Substitutions in a minibinder against an archaeal nucleoside 2-deoxyribosyltransferase

The target is nucleoside 2-deoxyribosyltransferase from a Candidatus Pacearchaeota archaeon: MKKLVYLAGPIEKCSDKEISQWRLECSNAFLENIITINPYRAESDSDSSETKKRILMKNYMDTKSCDLILAYLPKEINDRRPSYGTVFEIAWGYSLQKPVIIVSDDDEVHNHPLLATAGALFYNFTDAIDYINILLGEYQKTTATTKYEEIGTGLWPKVSEC

The starting design is a helical minibinder of 90 residues: SREERREKGLERLRRIQARFREGAEEIGADPEKVKKIDALFSLGIERLEEQDPDEVPSLVTAFLRNVIRPAIIEELGEENFEILLFAMFR

The two are predicted to dock like this:
Amino acid sequence: MKKLVYLAGPIEKCSDKEISQWRLECSNAFLENIITINPYRAESDSDSSETKKRILMKNYMDTKSCDLILAYLPKEINDRRPSYGTVFEIAWGYSLQKPVIIVSDDDEVHNHPLLATAGALFYNFTDAIDYINILLGEYQKTTATTKYEEIGTGLWPKVSEC
Amino acid sequence: SREERREKGLERLRRIQARFREGAEEIGADPEKVKKIDALFSLGIERLEEQDPDEVPSLVTAFLRNVIRPAIIEELGEENFEILLFAMFR
Repeated sequence: MKKLVYLAGPIEKCSDKEISQWRLECSNAFLENIITINPYRAESDSDSSETKKRILMKNYMDTKSCDLILAYLPKEINDRRPSYGTVFEIAWGYSLQKPVIIVSDDDEVHNHPLLATAGALFYNFTDAIDYINILLGEYQKTTATTKYEEIGTGLWPKVSEC
Repeated sequence: SREERREKGLERLRRIQARFREGAEEIGADPEKVKKIDALFSLGIERLEEQDPDEVPSLVTAFLRNVIRPAIIEELGEENFEILLFAMFR
């Protein structure tokens, strides 16, 4: 069963690498049934207010349709303000009763009571990705490797044996 | 190295097991059911020690998803699984 994970994080005033690298790494680390939604789009006429309104509405509809929001809150990329888009997406997820997973490399985020209410706080991607894989992931049955075949043949202990 | 990778994966799984015990105690879960799941963690760790070191990190994730998740849901219920999963990773 496919599961949709929306990748919320800063885009404005970020390099292409800052926008894309963590999203690509997450997408590659998720199990095959987990499909990521990346709100970053190729550059268009971003100065048009009509284009910005369409992008915002599209992002809202994507958060509404997803199964989980993974939000990245890095230490200040802009030393003057946080990412408004990411905060909107966290708030939408909370309002829509979606699971929200927040990865922060900033201890100030850890102490903010609103974020602790809105989502589950993590301090590294490895733990957040493993959490999402365990919560939403499905082991796909393939003929690809013996390790998947061993899992499927009952290599693992069972609770009834304990 | 390959052995370091195995040890890191196993150490991580033991840490998750300890956090499971702590979280289960905090929610007042049935001690007999918690003991069964804890034993399942220990047996899984023993089997992972025998596996190819390069495969252990992915097998840890598979063990948690395919063995521990269904065991917690069956013994303690789905609401408790969500609470305990969060505790296991914090």

The site comprises target L31, a strand at A120 to F122, a helical stretch from D127 to L135, and the loops and short helices running on to C162. All structures and effects on binding here are computational predictions, not measurements. Each variant is made from and compared with the best design so far, called the parent. Substitutions are always in the binder.

If N66G is engineered into helix 3, the target is predicted to find the binder an essentially unchanged partner. Neither version can be placed reliably on the target, so there are no contacts to interpret. The starting design stays the parent.

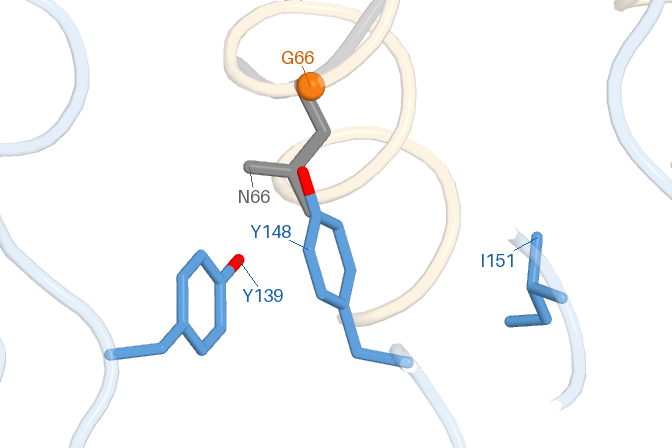
N66G with target Y139, Y148 and I151, showing the old side chain in gray, the new in orange and target residues in blue. These views use one predicted model apiece and draw its polar contacts as dashes; the text counts only contacts that most of the models share.

With F81I, in helix 4, the modelled complex seems about as tightly bound. The isoleucine only grazes target L135, apparently too little to matter, and F81 stays.

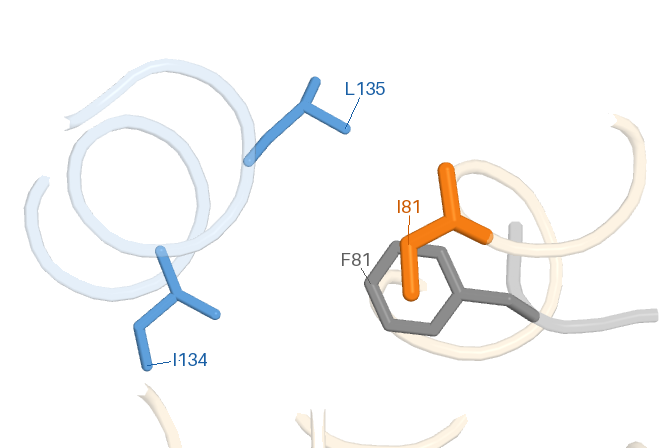
F81I with target I134 and L135.

In predicted binding, R65F makes the binder far superior to the parent. Where the arginine version had no dependable placement, the phenylalanine on helix 3 nestles against target L31, I134, Y139 and Y148. These aliphatic and aromatic side chains probably suit a nonpolar ring much better than a flexible, charged group that is costly to bury. R65F is carried forward.

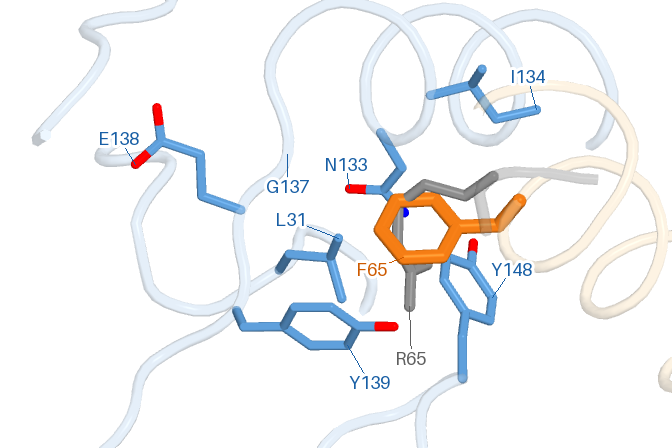
R65F with target L31, I134, Y139 and Y148.

According to the prediction, the R90Q variant binds better than the parent. The arginine at the binder's C terminus has no lasting contact, while glutamine brushes target L121 and F122. A neutral residue may sit more easily by this hydrophobic strand, though so light a touch hardly explains the gain. R90Q is kept.

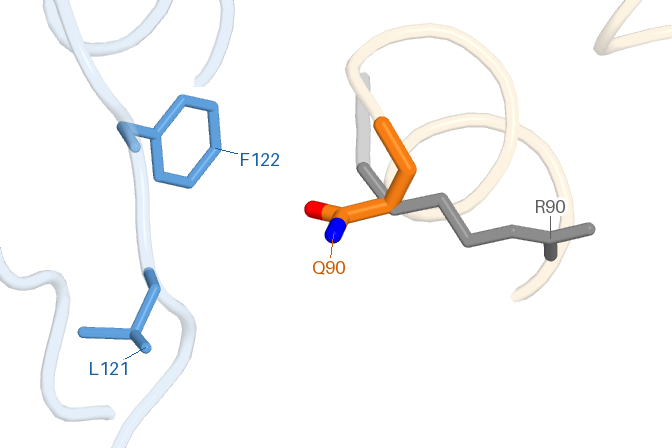
R90Q with target L121 and F122.

The F89L variant's predicted affinity sinks far below the parent's. Near the end of helix 4, the phenylalanine spans target F122, D127, D130, Y131 and I134, whereas leucine reaches only D130 and Y131. Binder F65 also loses target G137. This parent seems to depend on the ring's broad coverage, and the variant is set aside.

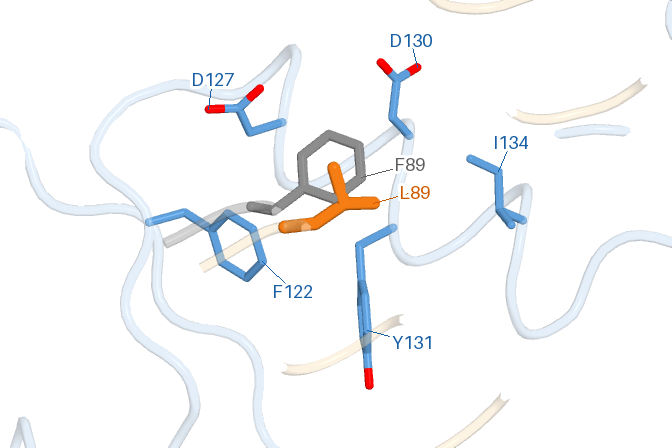
F89L with target F122, D127, D130, Y131 and I134.

If S58T goes into helix 3, the target is expected to find much the same partner. Serine has no consistent contact, and threonine, with its extra methyl group, meets target I151. That small addition brings no evident benefit, so the parent is unchanged.

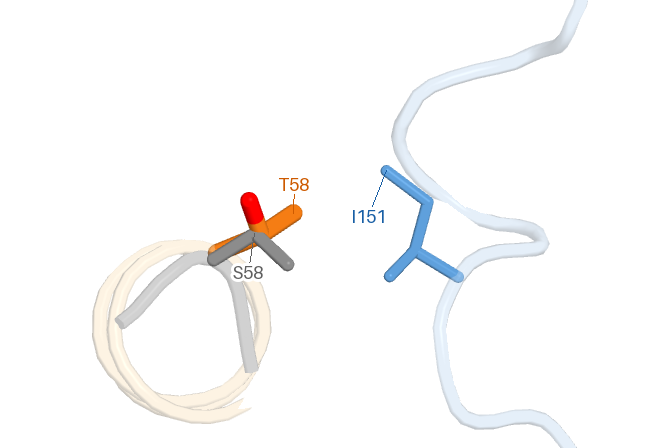
S58T with target I151.

With R69F, the modelled complex seems far more loosely bound. The arginine on helix 3 lies against target I134 and hydrogen bonds to its backbone. Phenylalanine touches target I134 and Y139 but cannot make that bond. Binder T61 also loses its hydrogen bond to target D130, and binder F65 leaves target L31. New contacts, including a salt bridge from binder R15 to target D127, apparently cannot compensate. R69 stays.

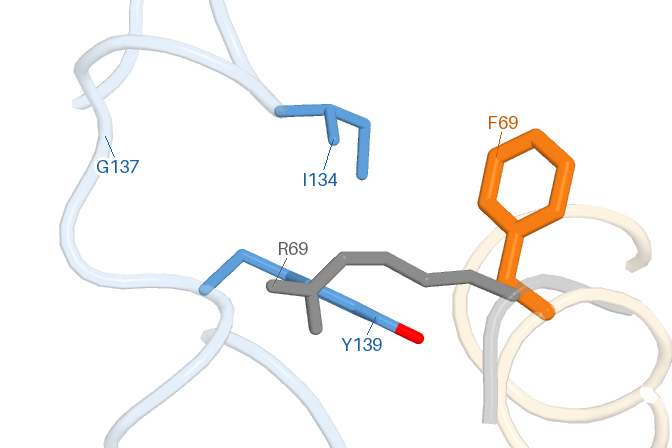
R69F with target I134, G137 and Y139.

For binding the target, F89A is predicted to leave the binder far inferior to the parent. A methyl group replaces the ring that reached from target F122 to I134, and the binder no longer has a reliable placement. This again suggests that the parent needs bulk here, and alanine is dropped.

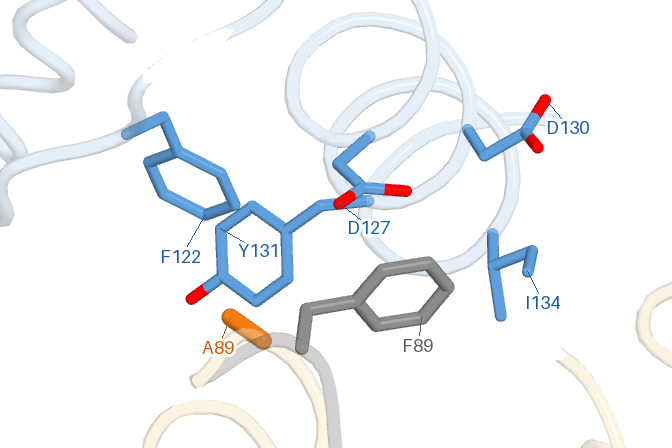
F89A laid onto the parent's pose, with target F122, D127, D130, Y131 and I134.

The K36Q+L43F+F63I+L85I variant is computed to bind far worse than the parent. On binder helix 2, Q36 gains a hydrogen bond to the backbone of target V159, and F43 adds target L155 and W156 to leucine's contact with P157. However, binder I63 loses target P157, and binder I85 loses target L135. The binder shifts, and its R47 gives up a hydrogen bond to the backbone of target L155. No single substitution can be blamed, and none is kept.

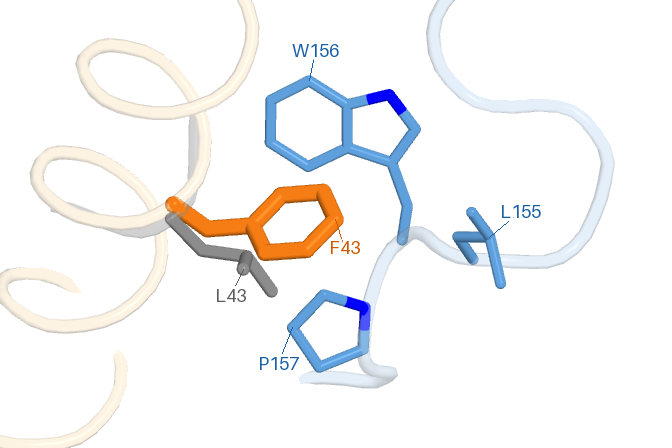
L43F with target L155, W156 and P157, the old binder laid onto the new pose.

The F65M variant's computed affinity falls below the parent's. Methionine still meets target L31, I134 and Y139 but misses G137 and Y148, and binder T61 and A62 lose packing nearby. A flexible hydrophobic chain probably fills this spot less well than a flat, rigid ring. F65 stays.

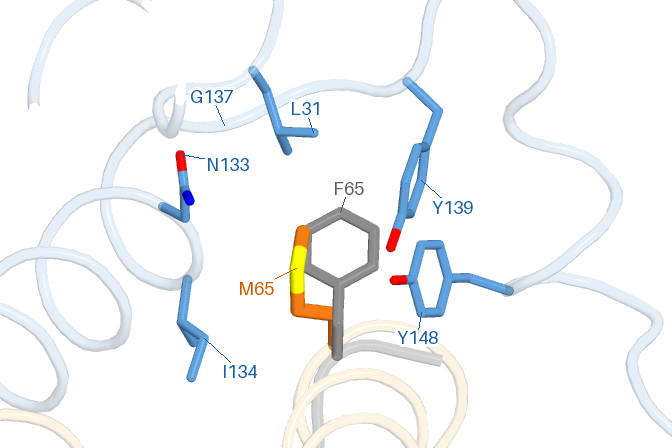
F65M with target L31, I134, G137, Y139 and Y148.

If D52E+S58T+A62E+F89L is built in, the target is predicted to find the binder a tighter partner. On helix 3, A62 touched target I151, whereas E62 rests against target Y139 and T142 and hydrogen bonds to T142 and T145, whose hydroxyls are natural partners for a carboxylate. Binder T58 also meets target T142, while loop position 52 has no stable contact before or after. Binder T61 trades target D130 for Y139, and L89 again covers only target D130 and Y131.

Alone, S58T was neutral and F89L very harmful, so the combination does not simply follow those results. The new helix 3 contacts may reduce the reliance on a ring at 89, but this variant cannot assign credit. All four substitutions pass into the new parent.

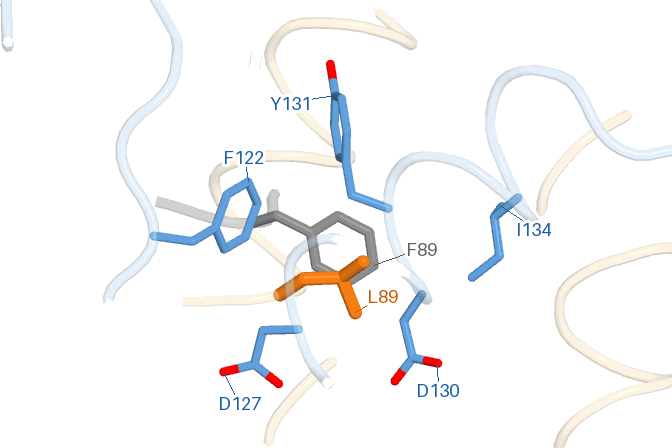
F89L within the combined variant, with target F122, D127, D130, Y131 and I134.

With T58D+L59A+T61E+F63P, all in helix 3, the predicted complex is far more loosely bound. Binder D58 loses target T142, A59 loses target L155 and W156, and E61 brings a negative charge close to target D130. Binder P63 still touches target W156, but proline tends to disrupt helices. The pose shifts, and binder F86 comes away from target L121 and Y131. Lost packing, repulsion and backbone strain could all contribute, and the parent stands.

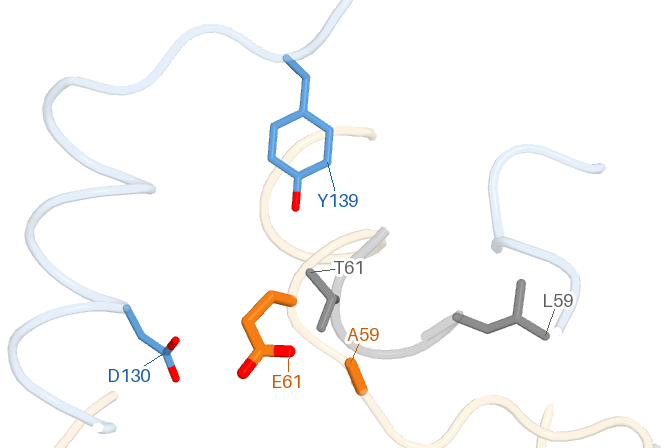
L59A and T61E with target D130 and Y139, the old binder laid onto the new pose.

In modelled binding, K36R+A39G+F86W+L89H makes the binder far inferior to the parent. Binder R36 and H89 keep their predecessors' partners, G39 only skims target C162 where alanine sat against it, and W86 holds target A120, F122 and Y131 but loses L121. Binder R69 also loses its packing against target I134. These modest changes do not fully explain so large a drop, although glycine may weaken helix 2 and histidine is more polar than leucine. The set is discarded.

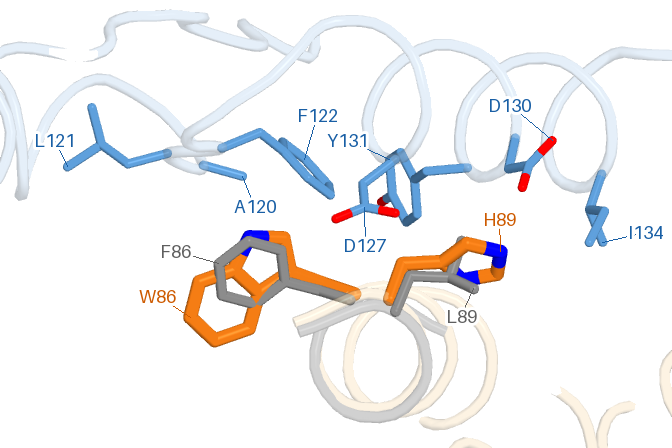
F86W and L89H with target A120, L121, F122, D130 and Y131.

According to the prediction, K36L+G44E+T58H+L85E binds far worse than the parent. It has no trustworthy placement, so only the old contacts offer clues. Binder L85 lay against target Y131, I134 and L135, an unfavorable setting for a charge, and G44 lay close to target W156 and P157, perhaps with little room to spare. Binder K36 met target V159 and C162, and T58 met target T142. Any of these changes could matter, and none is retained.

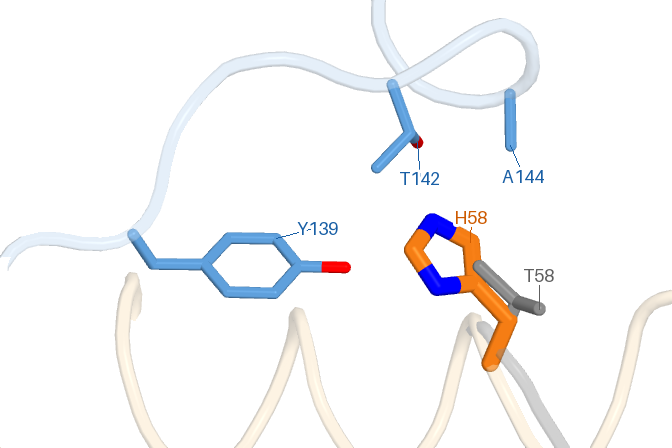
T58H laid onto the parent's pose, with target Y139, T142 and A144.

The E62N variant's expected affinity drops far below the parent's. Glutamate hydrogen bonded to target T142 and T145, and with the shorter, neutral asparagine the binder's position becomes uncertain. This single change suggests that the parent depends on glutamate's reach, its charge or both. E62 stays.

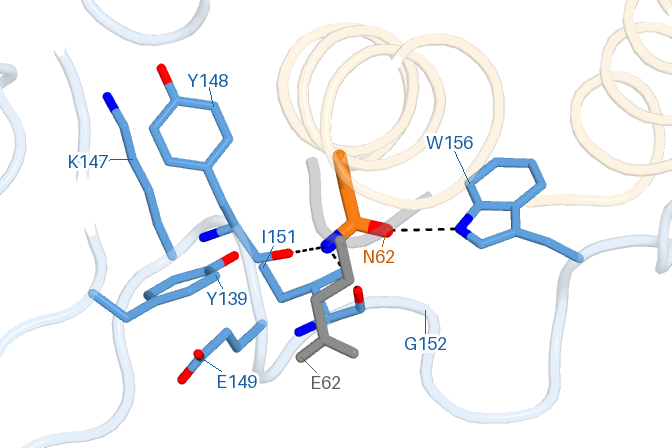
E62N with target Y139, K147, Y148, I151 and W156.

If L59Y is introduced into helix 3, the target is expected to find the binder a looser partner. Leucine contacts target L155 and W156, while tyrosine keeps only W156. On helix 2, binder L43 and R47 gain packing with target W156, but R47 loses its hydrogen bond to that residue's backbone, and A39 and L40 lose target C162 and K158, respectively. The larger ring may disturb how the target's tail lies across the two helices. L59 stays.

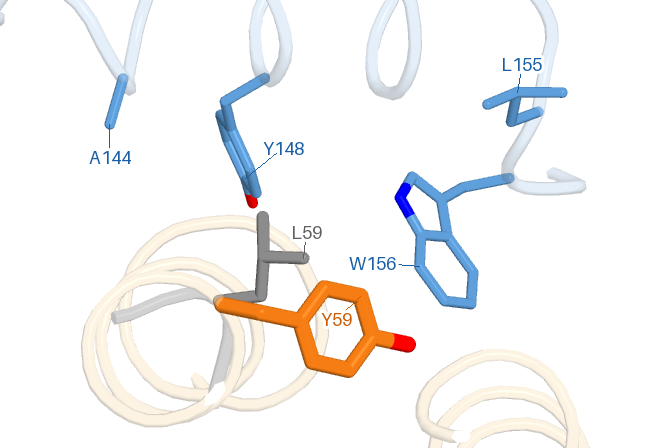
L59Y with target A144, Y148, L155 and W156.

The best design overall is D52E+S58T+A62E+R65F+F89L+R90Q, which has a confidently modelled interface and is predicted to bind far better than the start: SREERREKGLERLRRIQARFREGAEEIGADPEKVKKIDALFSLGIERLEEQEPDEVPTLVTEFLFNVIRPAIIEELGEENFEILLFAMLQ

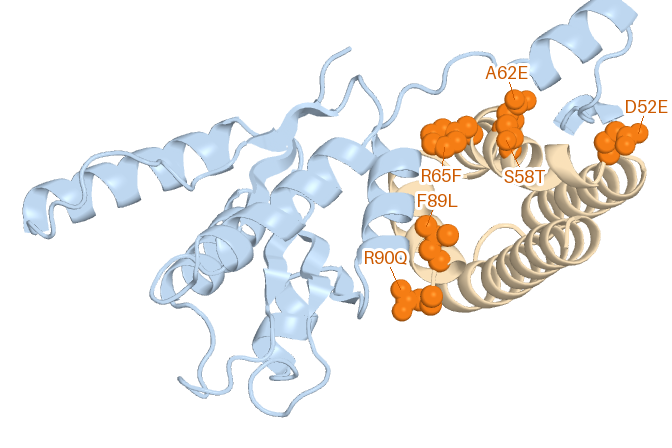
The final complex, with the target in pale blue, the binder in pale orange and side chains that differ from the start as orange spheres.

Against this target, the predictions favor an aromatic ring at binder position 65, set against target L31, I134 and Y139. They favor long polar side chains on either side of it: glutamate at 62 for target T142 and T145, and arginine at 69 for the backbone of target I134 and G137. On helix 4, hydrophobic F81, L85, F86 and L89 cover the target's strand and the helix around Y131 and L135. Phenylalanine is preferred at 89 in single comparisons, and leucine succeeds only alongside the substitutions at 52, 58 and 62. The target's tail, from L155 to C162, lies against binder L40, L43, L59 and F63, with R47 bonding to its backbone, though of these only position 59 was varied alone.

The predictions argue against replacing the ring at 65, exchanging the hydrogen bonding at 69 for a nonpolar ring, or putting asparagine at 62 or tyrosine at 59. Less certainly, since the evidence comes from combined substitutions, they also disfavor an acid beside target D130, a charge at binder position 85 and proline within helix 3.